# Annotated Walk-Through: A Nanobody on the Repressor AseR

The target is AseR, an HTH-type transcriptional repressor from Bacillales, a protein that binds DNA to switch genes off. The binder is a nanobody, a single antibody domain that reaches its target mainly through three loops, CDR1, CDR2 and CDR3. The surface it covered was mixed: one part was a helix offering greasy and aromatic side chains, and beside it lay strands and loops rich in charge. Every structure and every binding outcome described here was computed by a model that predicts structures; none was measured in a laboratory.

Target sequence, AseR: MFSYSNAEQILKAMGEETRLKIISYLTRDSFCVCELVELLQMSQPSISQHLKRLREVDIVLEERRGKWSFYSLNKKHEFYTLILHLVSMLPAKEENIQSLVVEGKRVLCE

Starting nanobody sequence: QVQLVESGGGSVQAGGSLRLSCAASGYTDSIDQMAWFRQAPGKGDERVAVIYIEVDVANYADSVKGRFTISQDNAKNTVYLQMNSLKPEDTALYYCASRDDSSFRYGYQNWGQGTQVTVSS

The predicted pose of the binder on its target:
């Protein structure tokens, strides 16, 4: 059952500038940690810690493919529609994502 | 697997309006989002609008917010881009794209051929 306590924990996990940026990128695509490091210009341990906080409330899903972990937004999350609306109120990130593509391919996680 | 066909492009004076359509056919059951991109001469591609099909939520590039509206007709597997208050800077090849419902697939898997929009001053 969804409760005020559950909503509090989800909102606290989202209520940080870096995690909002991560969520914004994840509405666009799934990413590996290396790509998020490049997009956010932060250390890999810091990005991983932020991703852990988002996974703890099920906002973010992780899938391992070989040696890489890939992250995506949980489309079944009770806050999913709210997250999409929130991101629509924030500055777009299109130019940054384009920098990850070389000859039509995203090469950092290959 | 999915075919996207754009229509509605053309020439218009600054301040005018155009409505683009993107009809999807083929294996459309797994489409998660559809988007409009544009490419102007000497510039890279820009995603101007996206719609998340199941939840019917839209997002826009800052350059077009308040002027462009993306919408959908699920019965026809078609998305629309209403472009109002057009500026010469909006002149570009506009094309639609679709992304399949997969947590771990990158980018947009299907692309249309594009339709030209020309805005004269």
């Amino acid at each position: 059952m969804f409760s005020y306590s559950n909503a509090e924990q989800i909102l606290k996990a989202m209520g940080e500038e870096t995690r909002l940026k991560i969520i914004s990128y994840l509405t666009r695509d799934s990413f590996c940690v290396c790509e998020l490091v490049e997009l956010l210009q932060m250390s890999q341990p810091s990005i991983s810690q932020h991703l852990k906080r988002l996974r703890e409330v099920d906002i973010v899903l992780e899938e391992r493919r070989g040696k890489w972990s890939f992250y995506s937004l949980n489309k079944k999350h009770e806050f999913y529609t709210l997250i999409l609306h929130l991101v629509s109120m924030l500055p777009a990130k299109e130019e940054n994502i384009q920098s990850l593509v070389v000859e039509g391919k995203r090469v950092l996680c290959e | 697997q999915v075919q996207l066909v754009e229509s509605g492009g053309g020439s218009v004076q600054a301040g005018g309006s155009l409505r683009l359509s993107c009809a999807a056919s083929g294996y459309t059951d797994s489409i998660d989002q559809m988007a409009w991109f544009r490419q102007a001469p000497g510039k890279g591609d820009e995603r101007v609008a996206v719609i998340y099909i199941e939840v019917d939520v839209a997002n826009y590039a800052d350059s077009v917010k308040g002027r462009f509206t993306i919408s959908q007709d699920n019965a026809k597997n078609t998305v629309y881009l209403q472009m109002n208050s057009l500026k010469p800077e909006d002149t570009a090849l506009y094309y639609c794209a679709s992304r399949d419902d997969s947590s771990f697939r990158y980018g947009y898997q299907n692309w249309g051929q594009g339709t030209q929009v020309t805005v004269s001053s």

Both chains are numbered sequentially from the first residue shown, so the nanobody numbers do not follow an antibody scheme.

In the starting model, CDR2 lay along the target helix that carries Tyr80, Leu84, His85 and Ser88. CDR3 reached the target's Asp29 and Ser30 in a loop and Glu63 and Phe70 in strands. CDR1 contributed Asp32, which paired with the target's Lys75. Each trial below changed one or more binder residues in the best design so far, called the running best.

## Trial 1: Y52W

The edit Y52W replaced one aromatic residue in CDR2 with a larger one. In the starting design, binder Tyr52 hydrogen-bonded through its side chain to the backbone of the target's Thr27 and lay against the target's Leu84.

The edit was predicted to stabilize the complex, and the variant became the running best. Trp52 gave up the hydrogen bond but rested on both Thr27 and Leu84. The broader aromatic surface probably suited this partly greasy spot. Elsewhere, binder Asp62 gained contact with the target's Pro91 and Ala92, while binder Val55 lost its contact with Tyr80.

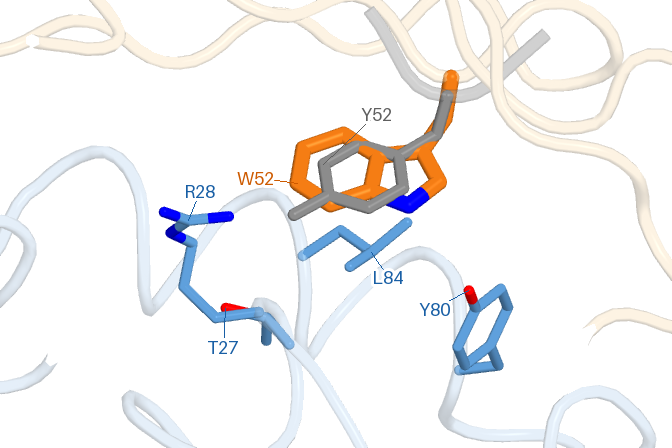
Y52W at the target's Thr27, Arg28, Tyr80 and Leu84, with the old side chain in gray, the new one in orange and the target's residues in blue. In every panel, a dashed line is a polar contact in that particular model; the description keeps to bonds found in a majority of the models.

## Trial 2: F104V

This edit trimmed a CDR3 aromatic down to a small aliphatic residue. In the running best, binder Phe104 sat against the target's Arg65 and Phe70, both on strands.

The modelled interaction got weaker, and the running best stayed in place. Val104 only grazed Arg65 and no longer met Phe70. The likely reason is size: valine offers much less surface than phenylalanine and has no ring to set against the target's own.

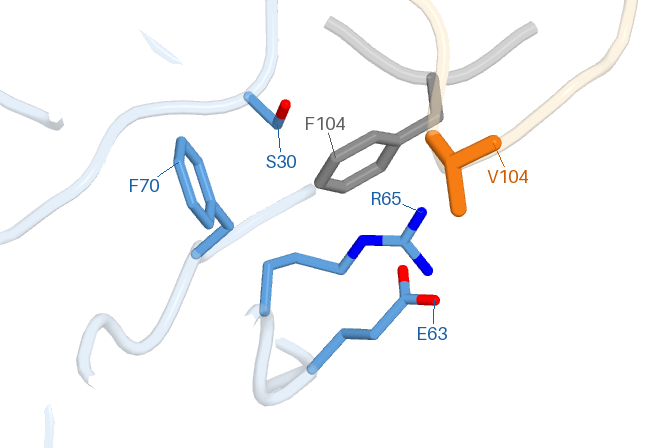
F104V beside the target's Ser30, Glu63, Arg65 and Phe70.

## Trial 3: D32G and F104Y

Two edits came together. D32G removed the side chain of binder Asp32 in CDR1, which had formed a salt bridge with the target's Lys75. F104Y added a hydroxyl group to the CDR3 ring that rested on the target's Arg65 and Phe70.

The pair was predicted to destabilize the complex severely, so neither edit was carried forward. The model did not settle on a reliable placement for the variant, so its new contacts cannot be read. Losing the negative charge opposite Lys75 is a plausible cause, but this trial could not separate it from the change at 104.

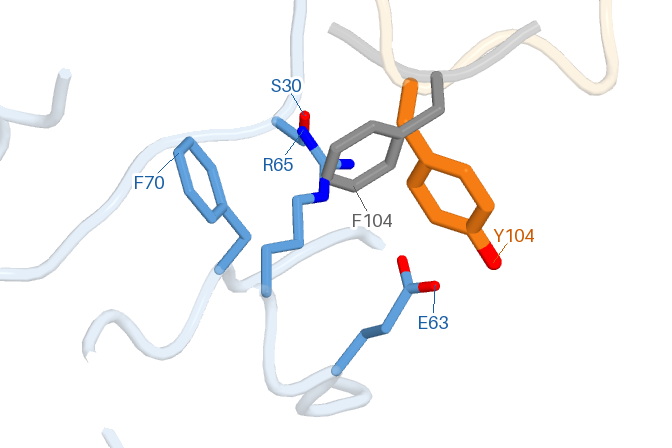
F104Y with the target's Ser30, Glu63, Arg65 and Phe70.

## Trial 4: N59D and F104Y

F104Y appeared again, this time with N59D in CDR2. Binder Asn59 touched the target's Ser88 near the end of the helix, and Phe104 still lay on Arg65 and Phe70. N59D exchanged a neutral polar side chain for a negatively charged one of similar size.

Binding was predicted to diminish greatly, and the running best was unchanged. Once more the variant had no dependable modelled position. The new charge at 59, the new hydroxyl at 104 or both may have been at fault; the contacts do not say which.

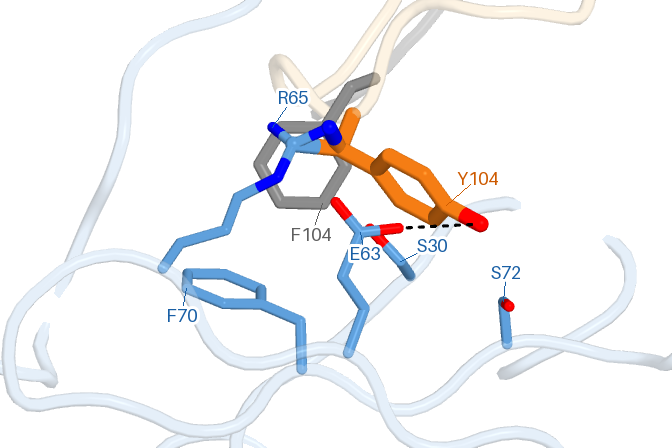
F104Y with the target's Ser30, Glu63, Arg65, Phe70 and Ser72.

## Trial 5: A58V, R99S, D101S and Y108F

Four edits were made at once. In CDR2, binder Ala58 merely brushed the target's Ser88. In CDR3, Arg99 held a salt bridge with the target's Asp29 and a side-chain hydrogen bond to the backbone of Arg28, Asp101 lightly touched Lys75, and Tyr108 had no lasting contact.

Together they were predicted to destabilize the complex, and the running best stood. Ser99 and Ser101 made no lasting contact, Val58 still only brushed Ser88, and Phe108 touched nothing. The binder also shifted, and Trp52 lost Thr27. Losing the charge pair between Arg99 and Asp29 may have contributed, though no single edit was isolated.

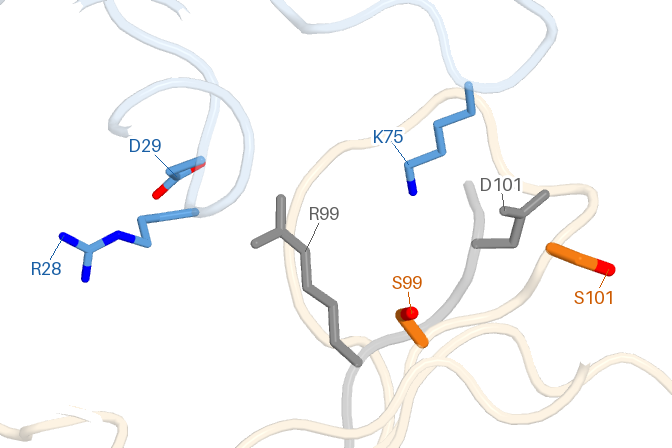
R99S and D101S near the target's Arg28, Asp29 and Lys75.

## Trial 6: W52Y and E54D

W52Y returned the CDR2 position to its original tyrosine, replacing a tryptophan that lay on the target's Thr27 and Leu84. E54D shortened a neighbouring acidic residue that had no lasting contact with the target.

The modelled interaction became weaker, and the running best kept its place. Tyr52 recovered the side-chain hydrogen bond to the backbone of Thr27 and still met Leu84, but Asp62 lost Pro91 and Ala92. Phe104 even gained contacts, including a hydrogen bond from its backbone to Arg65. Since Asp54 touched nothing, the smaller aromatic at 52 is the likelier cause, in line with the first trial.

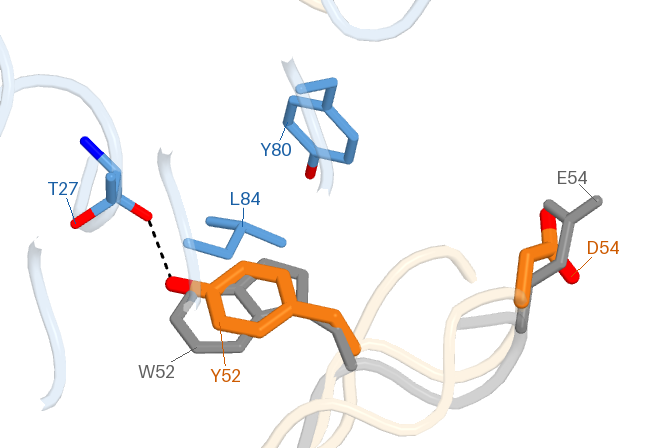
W52Y and E54D near the target's Thr27, Tyr80 and Leu84.

## Trial 7: W52N, F104Q, R105N and Y108H

This set replaced two aromatic anchors with polar amides: Trp52, on the target's Thr27 and Leu84, and Phe104, on Arg65 and Phe70. It also changed Arg105, which formed a salt bridge with the target's Glu35 and lay on Phe70 despite the nearby like charge of the target's Arg106. The fourth edit, Y108H, was at a position without lasting contact.

The combination was predicted to diminish binding by a wide margin and was not carried forward. No trustworthy arrangement emerged for the variant. The loss of aromatic surface and of a positive charge would fit the result, but the four edits cannot be ranked.

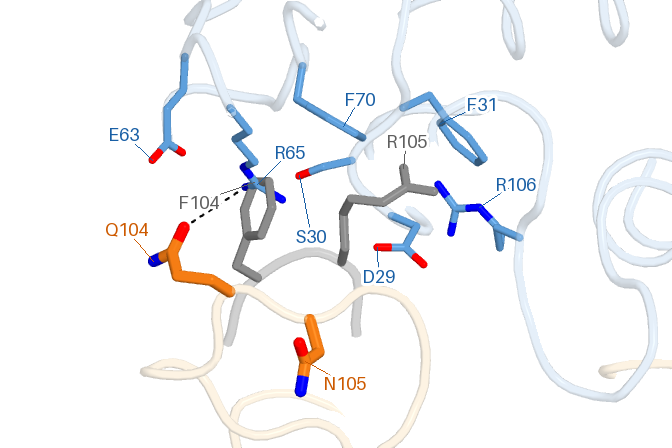
F104Q and R105N with the target's Asp29, Ser30, Phe31, Glu63, Arg65, Phe70 and Arg106.

## Trial 8: W52Y, V57I, D101Q and R105Y

Two of these edits were in CDR2. W52Y again took tryptophan away from Thr27 and Leu84, and V57I enlarged an aliphatic residue that touched the target's Leu84 and His85. In CDR3, D101Q neutralized a residue grazing Lys75, and R105Y removed the arginine paired with Glu35.

The set was predicted to destabilize the complex, leaving the running best as it was. Ile57 added contact with Thr81, Tyr52 regained its hydrogen bond to the backbone of Thr27, and Gln101 still grazed Lys75. Tyr105, however, only skimmed Asp29. Losing the salt bridge to Glu35 is one reasonable explanation, and the smaller ring at 52 is another.

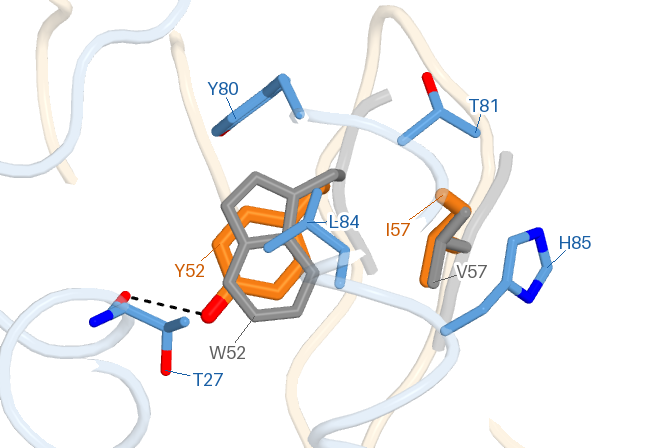
V57I and W52Y against the target's Thr27, Tyr80, Thr81, Leu84 and His85.

## Trial 9: D32W and W52I

D32W put a large aromatic in CDR1 where binder Asp32 had paired with the target's Lys75. W52I replaced the CDR2 tryptophan on Thr27 and Leu84 with an aliphatic side chain.

The modelled interaction got much weaker, so both edits were dropped. The variant's position was too uncertain for its contacts to be interpreted. Tryptophan cannot answer the charge of Lys75, and isoleucine has no aromatic ring; either loss could have mattered.

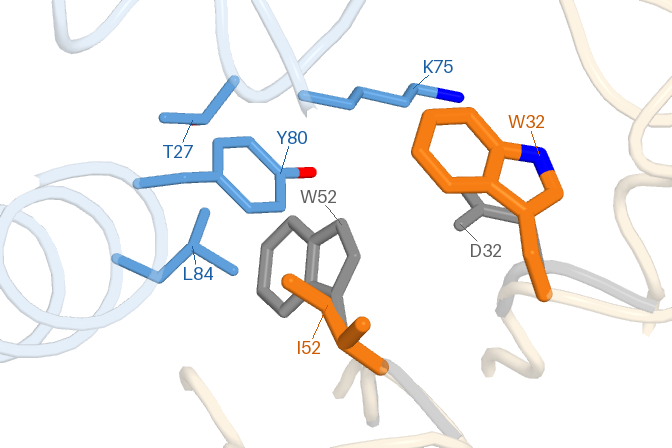
D32W and W52I, laid onto the earlier design's pose, near the target's Thr27, Lys75, Tyr80 and Leu84.

## Trial 10: D32Y

Here position 32 was changed alone. Binder Asp32 again supplied the salt bridge to the target's Lys75, and D32Y replaced its charge with a neutral aromatic ring.

A large loss of binding was predicted, and the running best remained. The model gave no reliable placement for the variant. With no second edit to share the blame, the result points to position 32 itself, and the missing negative charge opposite Lys75 is the simplest explanation.

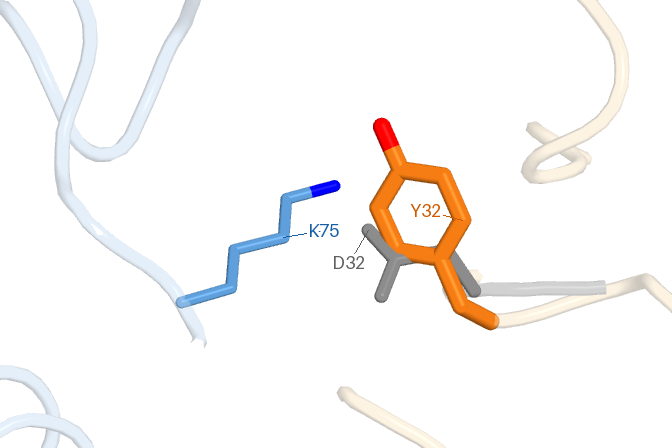
D32Y, laid onto the earlier design's pose, beside the target's Lys75.

## Trial 11: F104Q and Y106R

Both edits lay in CDR3. F104Q swapped the aromatic on the target's Arg65 and Phe70 for a polar residue. Y106R replaced a tyrosine that lightly touched Asp29 and Ser30 with a long, positively charged side chain.

The pair was predicted to boost binding, and the variant became the running best. Gln104 merely grazed Arg65, but Arg106 lay on Asp29 and Phe70, formed a salt bridge with Glu35 and hydrogen-bonded through its side chain to the backbone of Ser30. The new charge pair may have outweighed both the lost aromatic contact and the nearby like charges of the target's Arg65 and Arg106. The two edits were not tested apart.

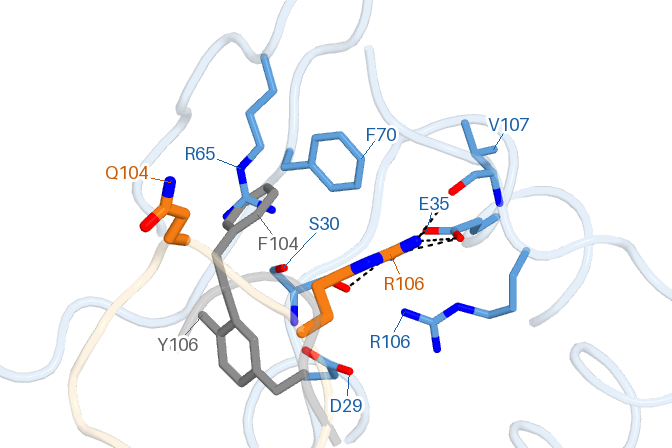
Y106R and F104Q among the target's Asp29, Ser30, Glu35, Arg65, Phe70, Arg106 and Val107.

## Trial 12: N59T

N59T was a single edit in CDR2. Binder Asn59 rested on the target's Ser88, and threonine is a slightly smaller, still polar replacement.

The edit was predicted to destabilize the complex strongly, and the running best did not change. Yet Thr59 still rested on Ser88, and no other contact was recorded as gained or lost. The contacts therefore do not explain the size of this drop.

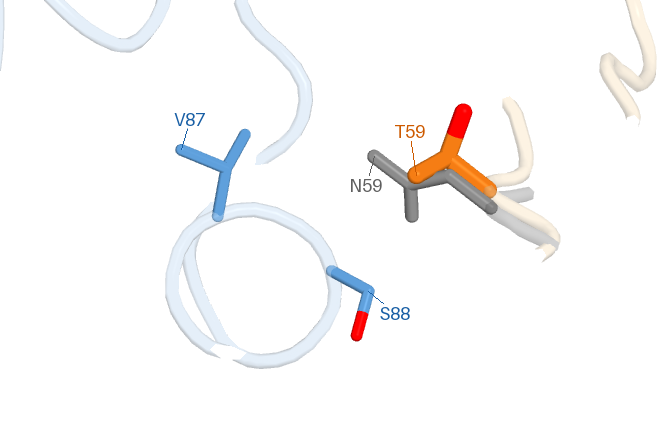
N59T beside the target's Val87 and Ser88.

## Trial 13: R106K and G107R

R106K kept the positive charge but changed the side chain that paired with the target's Glu35 and lay on Asp29 and Phe70. G107R put a large charged side chain on a glycine whose backbone hydrogen-bonded to Asp29.

Binding was predicted to fall sharply, and the running best was retained. The variant's contacts could not be resolved. Because lysine preserves the charge at 106, the added bulk at 107 is a fair suspect, but the trial did not isolate it.

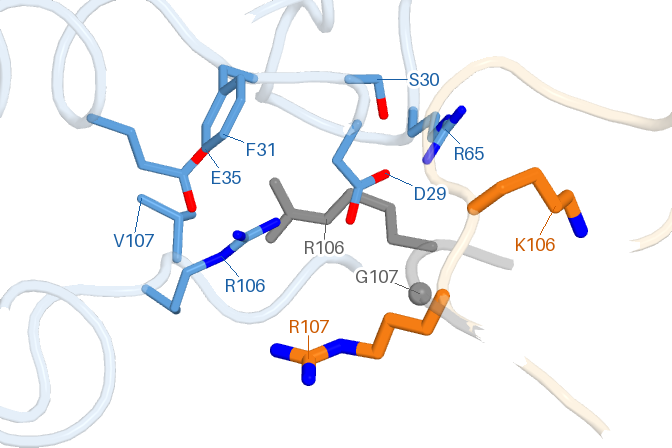
R106K and G107R, laid onto the earlier design's pose, near the target's Asp29, Ser30, Phe31, Glu35, Arg65, Arg106 and Val107.

## Trial 14: V55M

This edit lengthened an aliphatic residue in CDR2. Binder Val55 only skimmed the target's Thr81 and Leu84.

Predicted binding was essentially unchanged, so the running best was kept. Met55 made fuller contact with Thr81 and Leu84 and reached Tyr80 as well. Why that extra contact brought no predicted gain is not clear from the model.

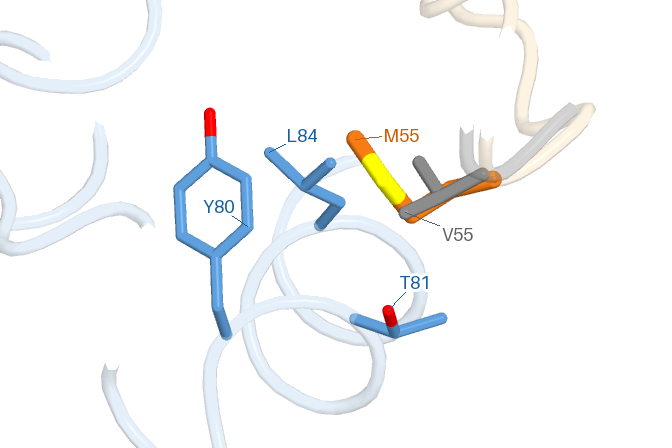
V55M against the target's Tyr80, Thr81 and Leu84.

## Trial 15: N59E

N59E returned to the CDR2 position beside the target's Ser88, replacing neutral asparagine with a longer, negatively charged residue.

The modelled interaction weakened greatly, and the running best stood. Glu59 still touched Ser88, but Asp62 lost its side-chain hydrogen bond to the backbone of Ala92, and binder Glu46 came near the like charge of the target's Glu95. One possible reason is that the charge introduced at 59 found no opposite partner.

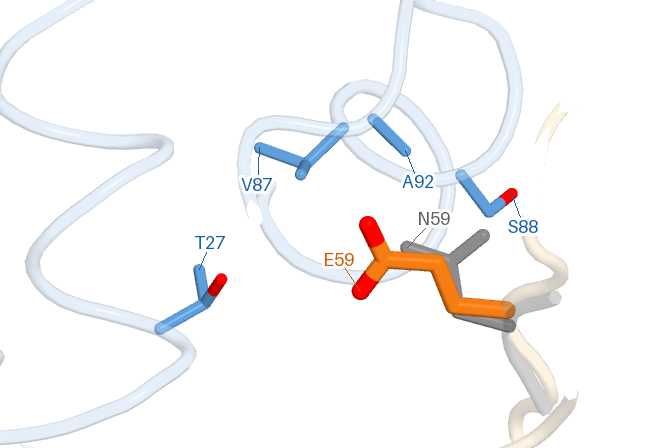
N59E near the target's Thr27, Val87, Ser88 and Ala92.

## Trial 16: V57I, S103A, Q104F and R106G

Four edits came together. V57I enlarged the CDR2 residue on Leu84 and His85. In CDR3, S103A trimmed a residue grazing Glu63, Q104F restored the phenylalanine where glutamine had barely met Arg65, and R106G removed the arginine paired with Glu35.

The set was predicted to stabilize the complex, and the variant became the running best. Ile57 added Thr81. Phe104 lay on Ser30, Glu63, Arg65 and Phe70, and its backbone hydrogen-bonded to Ser30. Ala103 made no lasting contact, while Gly106 formed a backbone hydrogen bond to Asp29. Neighbouring Arg105 took over the salt bridge with Glu35, which may explain how the loss at 106 was tolerated. Credit cannot be divided among the four.

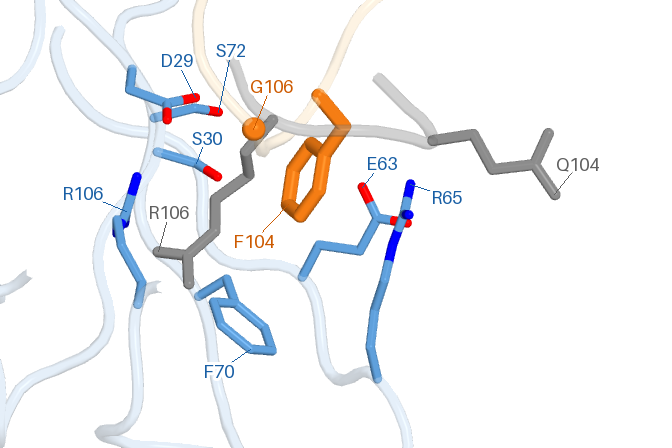
R106G and Q104F with the target's Asp29, Ser30, Glu63, Arg65, Phe70, Ser72 and Arg106.

## Trial 17: N59I and Y108F

N59I placed a greasy side chain where binder Asn59 had touched Ser88. Y108F removed the hydroxyl from a CDR3 tyrosine that now lay against the target's Arg28.

Together the edits were predicted to boost binding, and the variant became the running best. Ile59 touched Val87 as well as Ser88, while Phe108 lost its contact. Trp52 gained a side-chain hydrogen bond to Tyr80, and Asp62 regained Pro91. A greasy match between Ile59 and Val87 is the likeliest benefit, although the edits were not separated.

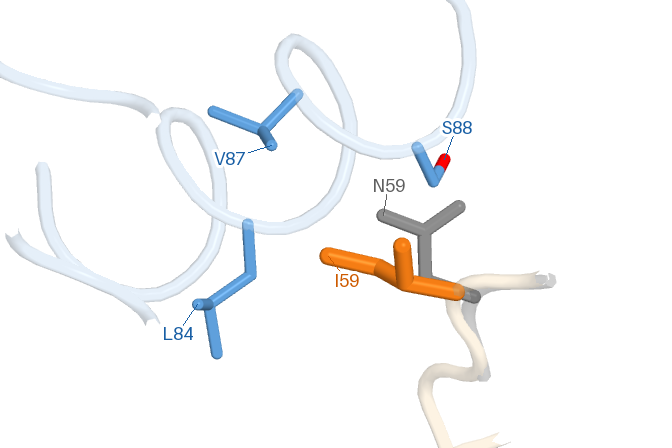
N59I beside the target's Leu84, Val87 and Ser88.

## Trial 18: R105K

R105K exchanged one positively charged CDR3 residue for another. Binder Arg105 formed a salt bridge with the target's Glu35, hydrogen-bonded through its side chain to the backbone of Ser30 and lay on Phe70, close to the like charge of Arg106.

The edit was predicted to destabilize the complex severely, and it was not carried forward. Lys105 only grazed Asp29 and Arg65, and Phe104 lost its hold on Ser30 and Arg65. Since the charge was preserved, arginine's larger side chain, with its greater capacity for hydrogen bonds, probably mattered.

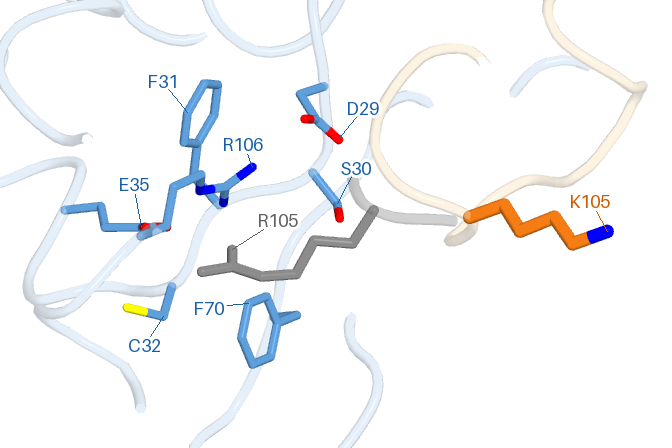
R105K with the target's Asp29, Ser30, Phe31, Cys32, Glu35, Phe70 and Arg106.

## The Final Design

The overall best was the design from trial 17, predicted to bind far better than the start. It differed by Y52W, V57I, N59I, S103A, Y106G and Y108F.

Final nanobody sequence: QVQLVESGGGSVQAGGSLRLSCAASGYTDSIDQMAWFRQAPGKGDERVAVIWIEVDIAIYADSVKGRFTISQDNAKNTVYLQMNSLKPEDTALYYCASRDDSAFRGGFQNWGQGTQVTVSS

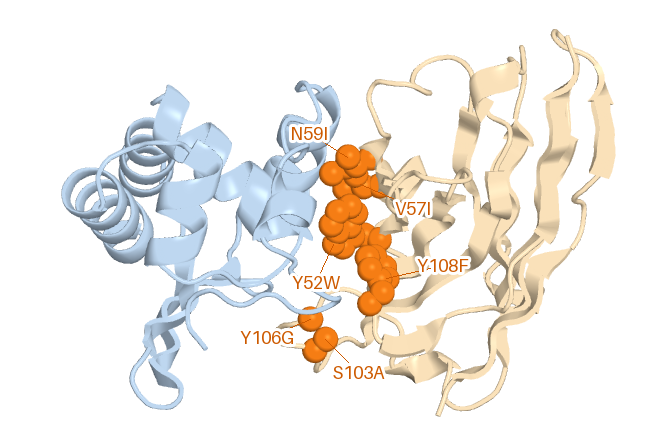
The whole final complex, with the target in pale blue, the binder in pale orange and the side chains that differ from the start as orange spheres.

## What This Target Wants From a Binder

Along the target's helix, the predictions favored a greasy CDR2. Position 52 preferred tryptophan over tyrosine, resting on Thr27 and Leu84; the sets carrying asparagine or isoleucine there fared much worse, though other edits accompanied them. Isoleucine at 59 met Val87 and Ser88 in a favorable pair of edits, whereas threonine and glutamate, each tested alone, were strongly disfavored. Isoleucine at 57 added contact with Thr81, but its own effect remained unproven. More contact was no guarantee: methionine at 55 brought no predicted gain.

Around the charged loops and strands, the predictions favored matched charge. Aspartate at 32 answered Lys75, and replacing it alone with tyrosine was very costly. Arginine at 105 paired with Glu35, and even lysine was a poor substitute. Arginine at 99 paired with Asp29, although its importance was tested only within a group of edits.

Position 104 favored a large aromatic, phenylalanine, against Arg65 and Phe70. Valine was worse on its own, and tyrosine appeared only in failing pairs, so its own effect is unknown. Glutamine was tolerated when arginine arrived at 106. That arginine was itself dispensable once phenylalanine was back at 104 and Arg105 held Glu35. Glycine at 106 and 107 let the backbone meet Asp29, and bulk at 107 looked risky.

For a new binder, then, the predictions favor a broad aromatic and aliphatic CDR2 on the helix, an acid facing Lys75, and a CDR3 that pairs phenylalanine with a neighbouring arginine. They advise against removing those charges, shrinking those aromatics or placing an acid beside Ser88.